The exposed edge of a β-strand is an awkward thing to bind. Its backbone amides and carbonyls offer hydrogen bonds to any strand that lines up beside them, but water offers the same, so a binder also has to suit the side chains on either face of the sheet. At this site, on a bacterial DUF4143 domain-containing protein, those are a mix of aromatic, polar and charged groups.

The target sequence: MFDLGVINALCRRLEAEPVRGTNLYGRLFERFIILEIYRLNRYSEKDWPMFYWRTSQGAEVDIVLETRREILGVEIKSKGQIRPSDLRGLYSFLGDYKGSRGICITTSDRPYEVNGIECLPWQEFFQKFFP

The starting design, a 71-residue minibinder: MSPREREQIRELRERLSRARTIEDVKRIAEEFNRESGGLRVNVNIIGGEVVVLANSIEAQDEILKKARALQ

A model of the two together, with the target as the first chain:
């Protein structure tokens, strides 16, 4: 289960300069975002079911939220410039779930799109979905 | 992982060990959805690919492991 002490520890590790730009940094960033989504989902009382999505062929999406309006696939990248190759899992997910929506959480300073996928700064994602 | 979740995963693995087809895997997942108060697993077969949506990575891993072995 998620817990506040784990969140605080992850925040401290993400601020450590020596790990920036590494695979470790990417995994910690992803976990930080997922934990924040979980925490805010619970505190806001939205209580959207959260899922992991994967296929036998290796496609995956970091987290799926079953909102009251739509099924939301969320990919999390610890970089600002997203390429189509970063979004293969989301394209597969969107193909399997008609009416779903895909979002890529980034570290960019502005929102933009890559082949129809909305790429949002992580702060803006939270502001938009957990006001 | 809670003791309850560990037991659910053990039982899932046991039932999956007897699955002979991908359709068996899907049926087993559906049974667990009905029986479990907390474990949710949705398994679909789309274009020959097994697609798993689950609220437990461990359950998802067991399902995908078996599905890959049957393909």
């Amino acid at each position: 289960m998620f817990d506040l002490g784990v969140i605080n520890a992850l925040c401290r590790r993400l601020e450590a300069e020596p790990v920036r730009g590494t695979n470790l940094y990417g995994r910690l960033f992803e976990r930080f975002i997922i934990l924040e989504i979980y925490r805010l989902n619970r505190y806001s009382e939205k209580d959207w079911p959260m899922f992991y999505w994967r296929t036998s062929q290796g496609a995956e999406v970091d987290i799926v939220l079953e909102t009251r309006r739509e099924i939301l696939g969320v990919e999390i990248k610890s970089k600002g410039q997203i390429r189509p190759s970063d979004l293969r899992g989301l394209y597969s997910f969107l193909g399997d779930y008609k009416g779903s929506r895909g979002i890529c959480i980034t570290t960019s300073d502005r929102p933009y799109e890559v082949n129809g996928i909305e790429c949002l700064p992580w702060q803006e994602f939270f502001q938009k979905f957990f006001p | 992982m809670s003791p309850r979740e560990r037991e659910q995963i053990r039982e899932l693995r046991e039932r999956l060990s007897r699955a002979r087809t991908i359709e068996d895997v899907k049926r087993i997942a559906e049974e667990f959805n009905r029986e479990s108060g907390g474990l949710r697993v949705n398994v679909n077969i789309i274009g020959g690919e097994v697609v798993v949506l689950a609220n437990s990575i461990e359950a998802q891993d067991e399902i995908l492991k078996k599905a890959r072995a049957l393909q």

All structures and binding outcomes here come from computer prediction, and none has been measured in the lab.

In the starting model, the binder's second strand pairs with the target's edge, with binder Val50, Val52 and Ala54 making backbone hydrogen bonds to target Ser56, Arg54 and Tyr52, respectively. The binder's third helix lies against the same stretch. Every substitution is in the binder, and each variant is built on and compared with the reference, the best design so far.

What does E49Y, in the second strand, do?

Result: It is predicted to destabilize the complex severely. Binder Glu49 hydrogen-bonds to target Thr55 and lies against Thr55 and Gln57. With tyrosine there is no reliable bound arrangement to inspect. A large, rigid ring may be hard to fit beside these polar residues, but that is an inference.

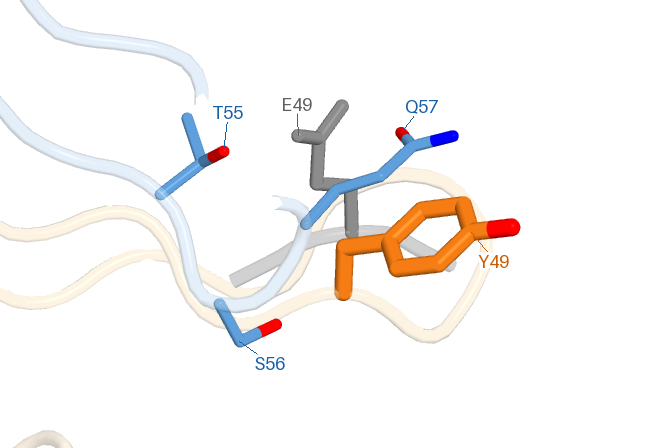
E49Y beside target Thr55, Ser56 and Gln57, with the old side chain gray, the new one orange and target residues blue. Here and below, any dashes link polar atoms that lie close in one sampled model; the description keeps to bonds found in a majority of the models.

How does I45V fare in the first strand?

Result: Predicted binding is essentially unchanged. Neither isoleucine nor valine makes a lasting contact with the target, and both are β-branched residues well suited to a strand. The reference keeps Ile45.

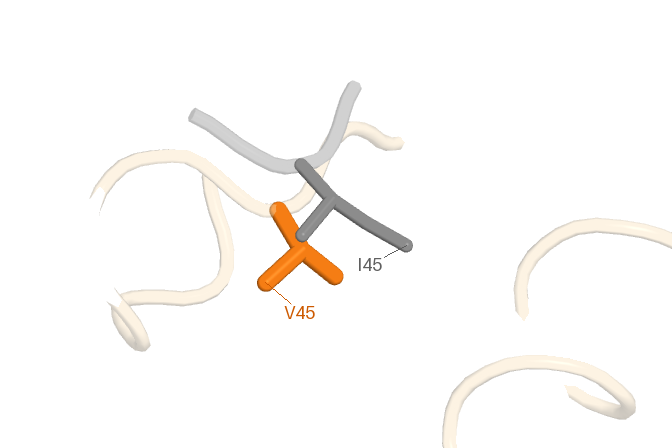
I45V, with no target residue near enough to draw.

What about I46N, one position along?

Result: This substitution is predicted to boost binding. Binder Ile46 rests against target Asp96, a hydrocarbon next to a carboxylate it cannot hydrogen-bond with. Asparagine is similar in size and does form that bond, which plausibly explains the gain. The variant becomes the reference.

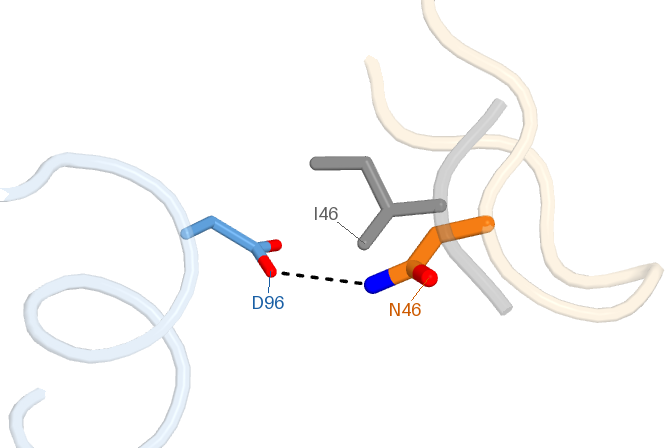
I46N and target Asp96.

What happens with I57L/Q60L in the third helix?

Result: The pair is computed to be favorable, and both leucines are carried forward. Binder Leu57 sits against target Tyr52, as isoleucine did. Binder Gln60 touched Tyr52 and Arg54, hydrogen-bonding to the backbone of the first and to the second. Leu60 gives up those bonds but contacts Tyr52, Trp53 and Arg54. Nonpolar packing may be worth more here than the amide's bonds, though neither substitution can be credited alone.

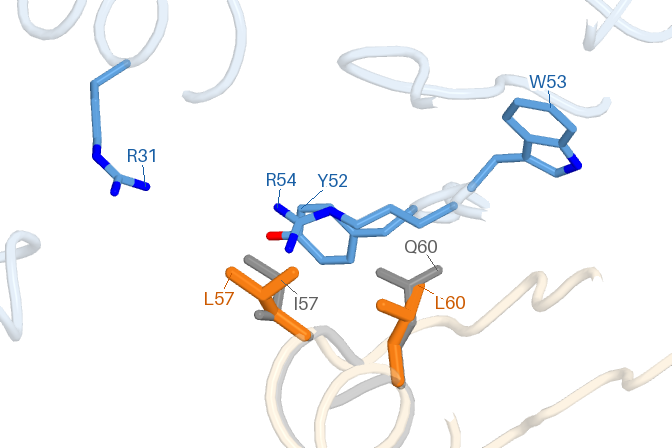
Q60L and I57L with target Arg31, Tyr52, Trp53 and Arg54.

How does L57R/R68K, in the same helix, compare?

Result: The predicted effect is neutral, and the reference stands. Binder Arg57 still leans on target Tyr52 but brings its positive charge close to target Arg54. Binder Lys68 stays against target Ser56 while losing the hydrogen bonds that arginine made to the backbone of Thr55 and Ser56. Both look like costs, so the contacts do not explain the tie.

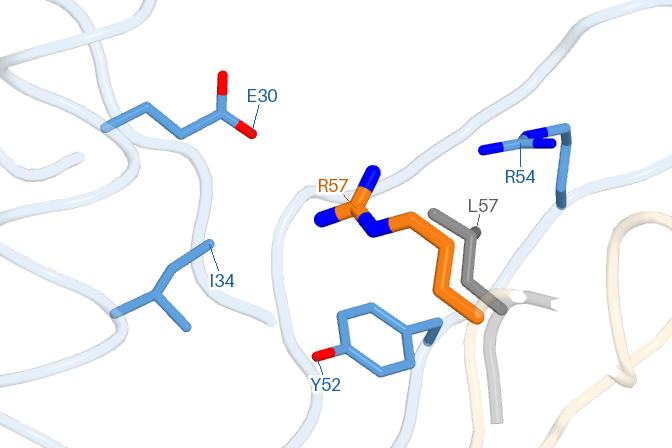
L57R with target Glu30, Ile34, Tyr52 and Arg54.

What does V50L do in the pairing strand?

Result: Computed binding stays about level, so valine remains. Leucine preserves the backbone hydrogen bonds to target Ser56 but loses valine's packing against it. Elsewhere, binder Glu49 gains a hydrogen bond to the target's Gln57 backbone and binder Gln71 gains one to Ser56, while binder Leu60 slips off target Trp53. Position 50 seems to contribute mainly through its backbone.

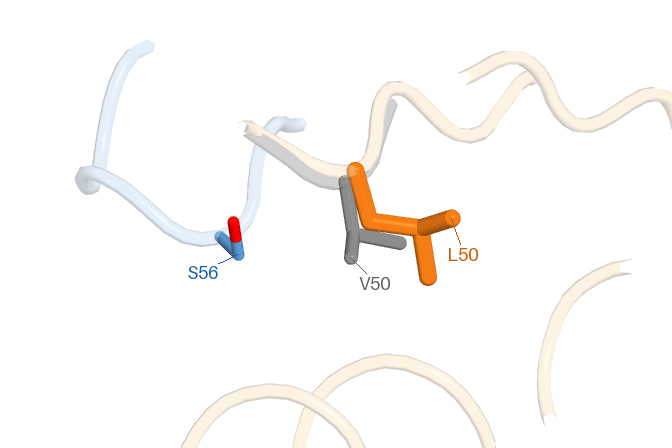
V50L next to target Ser56.

And N55R, in the loop after that strand?

Result: It is predicted neither to stabilize nor to destabilize the complex. Binder Asn55 touches target Phe51, and the longer arginine reaches Pro49 as well. Binder Leu53 also picks up target Tyr97, and binder Gln71 bonds to target Ser56. The new charge finds no salt-bridge partner, and these extra contacts do not earn it a place in the reference.

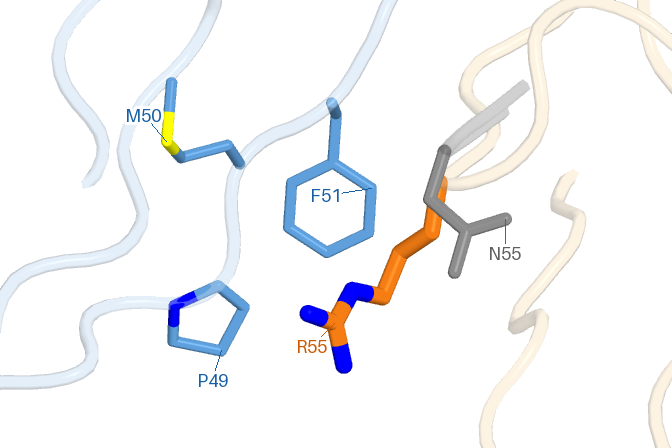
N55R with target Pro49, Met50 and Phe51.

What comes of L64I in the third helix?

Result: There is no appreciable change in predicted binding. Isoleucine covers target Arg54, Thr55 and Ser56 just as leucine does. Binder Gln71 gains its hydrogen bond to Ser56, while binder Arg68 loses its bond to the Thr55 backbone. Either isomer appears to fill the space, and Leu64 stays.

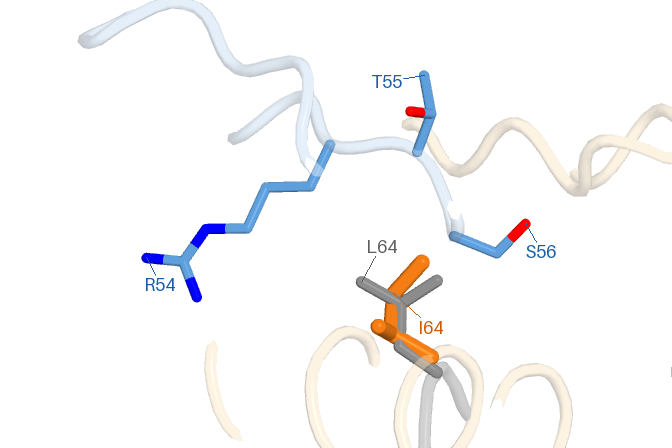
L64I against target Arg54, Thr55 and Ser56.

What is the effect of V51H, in the middle of the second strand?

Result: Histidine is predicted to stabilize the complex, and this variant becomes the reference. Binder Val51 lies against target Trp53 and Thr55. His51 keeps both and extends to target Asp96, which it touches and hydrogen-bonds to. The imidazole probably suits this spot because it offers a flat surface to the tryptophan and an NH to the carboxylate. Target Tyr97 also gains a hydrogen bond from binder Asn42 and packing from binder Leu53.

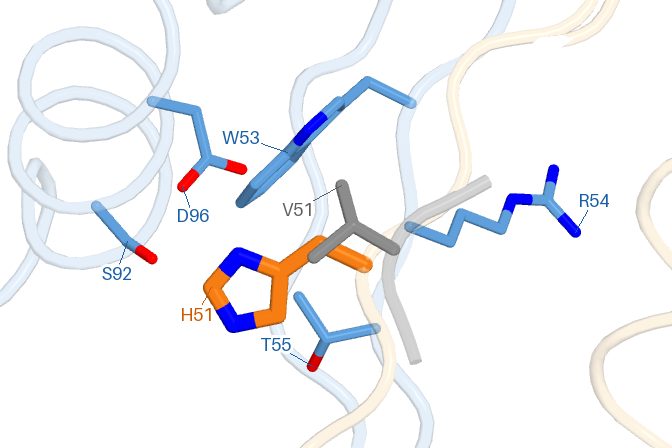
V51H among target Trp53, Arg54, Thr55, Ser92 and Asp96.

What does Q71Y do at the binder's C-terminus?

Result: The computed effect is negligible, and glutamine stays. Binder Gln71 hydrogen-bonds to target Ser56, whereas tyrosine only grazes Gln57. That bond has come and gone in earlier models, which suggests that the chain end contributes little.

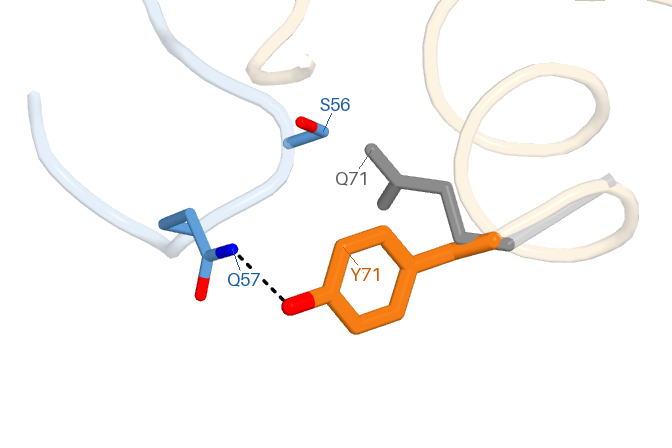
Q71Y near target Ser56 and Gln57.

How does R40M/A67H, in a loop and the third helix, turn out?

Result: The predicted effect is strongly negative. Binder Arg40 lies on target Phe51 and forms a salt bridge with target Glu66, while methionine has no charge and only brushes the ring. Neither alanine nor histidine at binder position 67 has a steady target contact. The binder shifts, losing the bond from its Asn42 to target Tyr97 and the hold of its Glu49 on target Thr55. Either substitution, or the combination, could be responsible.

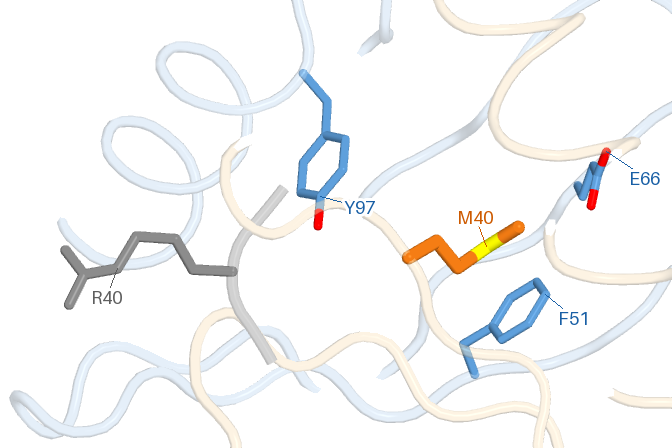
R40M with target Phe51, Glu66 and Tyr97, the old binder superposed on the new pose.

What about V50H/S56M, in the second strand and the loop that follows?

Result: This pair is predicted to diminish binding sharply. In the reference, binder Val50 pairs its backbone with target Ser56, and the binder's own Ser56 makes only glancing contact with target Tyr52. The variant yields no trustworthy docked structure. Leucine was tolerated at position 50, so histidine's ring or polarity might upset the pairing, but the methionine cannot be ruled out.

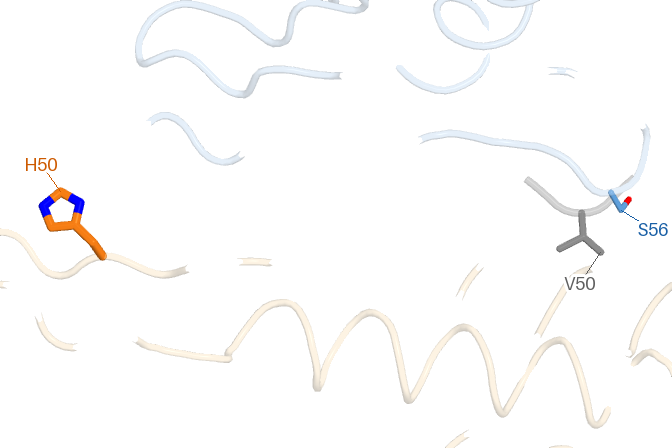
V50H near target Ser56, the variant superposed on the earlier design's pose.

How does R40K fare by itself?

Result: Binding is computed to be about the same, and Arg40 is retained. Lysine remains positive, yet it loses the salt bridge to target Glu66 and hardly reaches Phe51. The bridge therefore looks dispensable, and its loss is unlikely to be the whole explanation for R40M/A67H. A positive charge in this region may still matter.

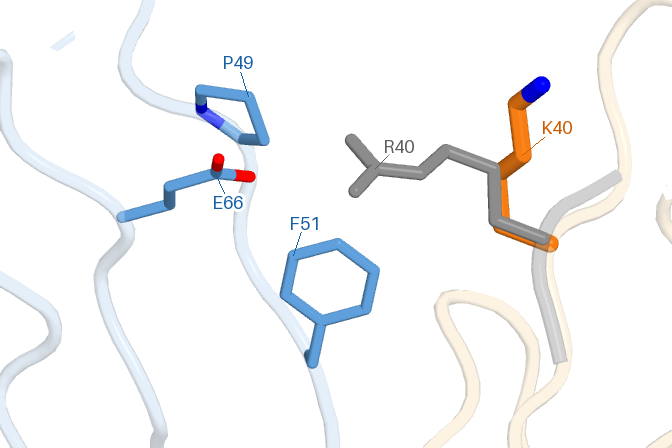
R40K with target Pro49, Phe51 and Glu66.

What happens with E49D in the second strand?

Result: The substitution is neutral for predicted binding and is not kept. Aspartate retains glutamate's hydrogen bond to target Thr55 and its contact with Gln57, and adds bonds to Ser56 and to the backbone of Ser56 and Gln57. Packing on Thr55 goes, as does the salt bridge between binder Asp61 and target Arg54. The gains and losses may cancel.

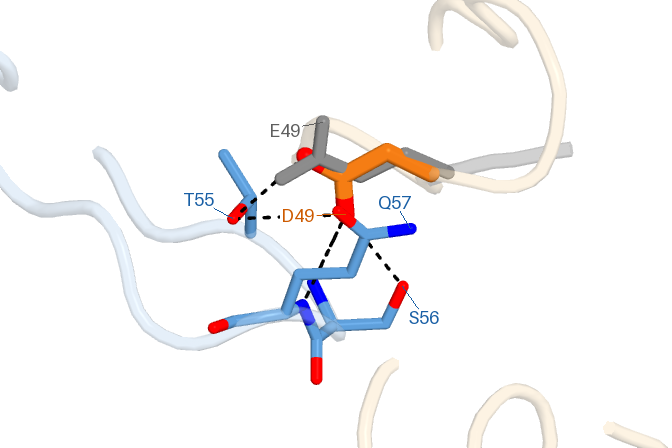
E49D with target Thr55, Ser56 and Gln57.

What does L64I do now that the reference carries His51?

Result: Once again, the predicted stability of the complex hardly moves. Isoleucine touches target Thr55 and Ser56 but this time misses Arg54, and binder Arg68 again loses its bond to the Thr55 backbone. The swap is tolerated in both backgrounds, and leucine stays.

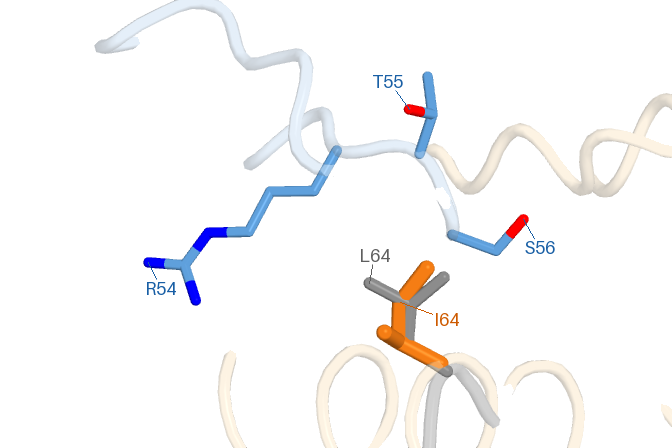
L64I in the His51 background, with target Arg54, Thr55 and Ser56.

What is the outcome of L53G/Q71S, in the second strand and at the C-terminus?

Result: The combination is computed to be highly unfavorable. Binder Leu53 nestles among target Phe51, Trp53, Val64 and Tyr97, and glycine leaves only a faint contact with Phe51. Ser71 loses glutamine's bond to target Ser56. Binder Arg40 also comes off Phe51, and binder Arg68 lets go of the target's Thr55 and Ser56 backbone. Since Q71Y shed the same terminal bond harmlessly, L53G is the likelier cause, although it is not isolated. Glycine both uncovers a hydrophobic patch and makes a poor strand residue.

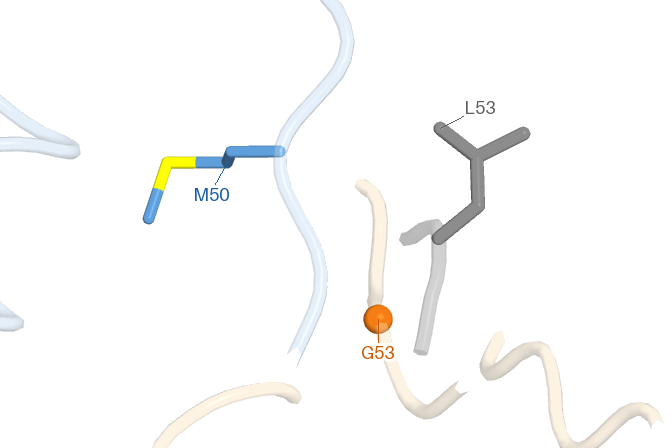
L53G with target Met50, the old binder superposed on the new pose.

How does A54L, at the end of the pairing strand, compare?

Result: It is predicted to diminish binding. The backbone hydrogen bond to target Tyr52 survives, but leucine adds no target contact, and binder Leu60 loses touch with target Trp53. The larger side chain may crowd the neighboring helix. Ala54 stays.

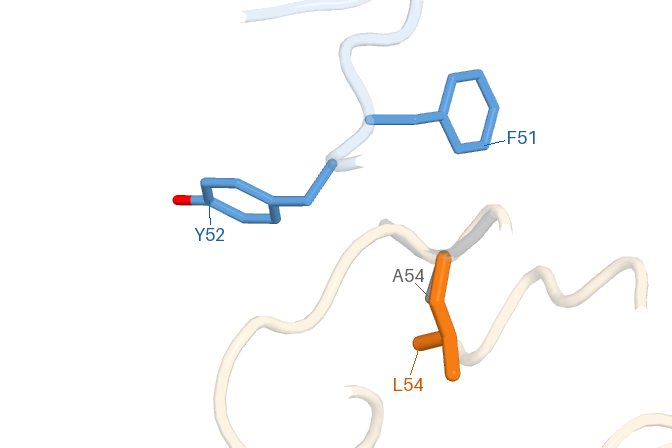
A54L beside target Phe51 and Tyr52.

What does E49N do in the second strand?

Result: Predicted binding holds steady, and the reference keeps Glu49. Like aspartate, asparagine hydrogen-bonds to target Thr55, Ser56 and the backbone of Ser56 and Gln57, and rests against Gln57. The negative charge thus seems unnecessary. Taken with E49Y, this suggests that the position suits a modestly sized polar side chain.

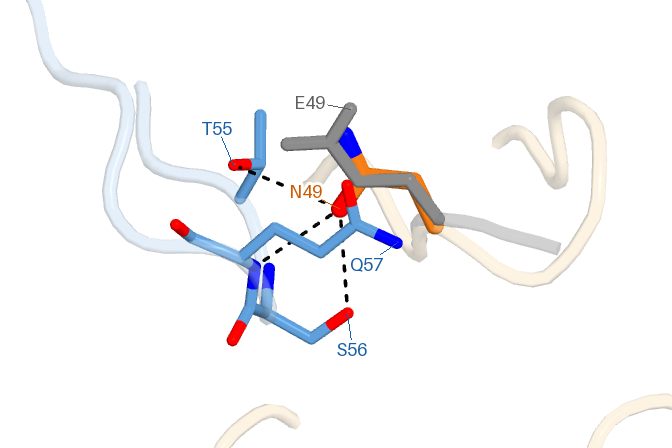
E49N with target Thr55, Ser56 and Gln57.

The best design overall carries I46N/V51H/I57L/Q60L. It is predicted to bind far better than the start, and its interface is modelled with confidence.

Its sequence: MSPREREQIRELRERLSRARTIEDVKRIAEEFNRESGGLRVNVNINGGEVHVLANSLEALDEILKKARALQ

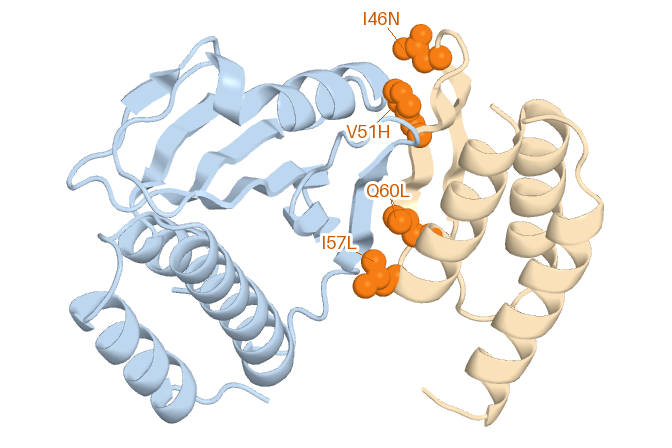
The final complex, with the target pale blue, the binder pale orange and the side chains that differ from the start as orange spheres.

The predictions favor a binder that pairs a strand with target Tyr52, Arg54 and Ser56, here through the backbone of binder positions 50, 52 and 54. Valine or leucine serves at 50, and the small alanine is preferred to leucine at 54. Position 53 appears to need a substantial hydrophobic side chain to cover target Phe51, Trp53, Val64 and Tyr97. Along the helix, the models favor leucines at 57 and 60, taken together, over target Tyr52 and its neighbors, with leucine or isoleucine at 64.

Near target Asp96, they favor hydrogen-bond donors. Histidine at binder position 51 supplies one while still packing on target Trp53. Asparagine at 46 was also predicted to help, although its bond to Asp96 is not a steady feature of the final model. Position 49, facing the target's Thr55 to Gln57 stretch, accepts glutamate, aspartate or asparagine. Arginine and lysine do equally well at 40, and the substitutions tried alone at 45, 55 and 71 make little predicted difference.

The computed results argue against tyrosine at 49 and added bulk at 54. Glycine at 53 is a likely liability, and R40M/A67H and V50H/S56M are best avoided as pairs, since their individual effects remain unresolved.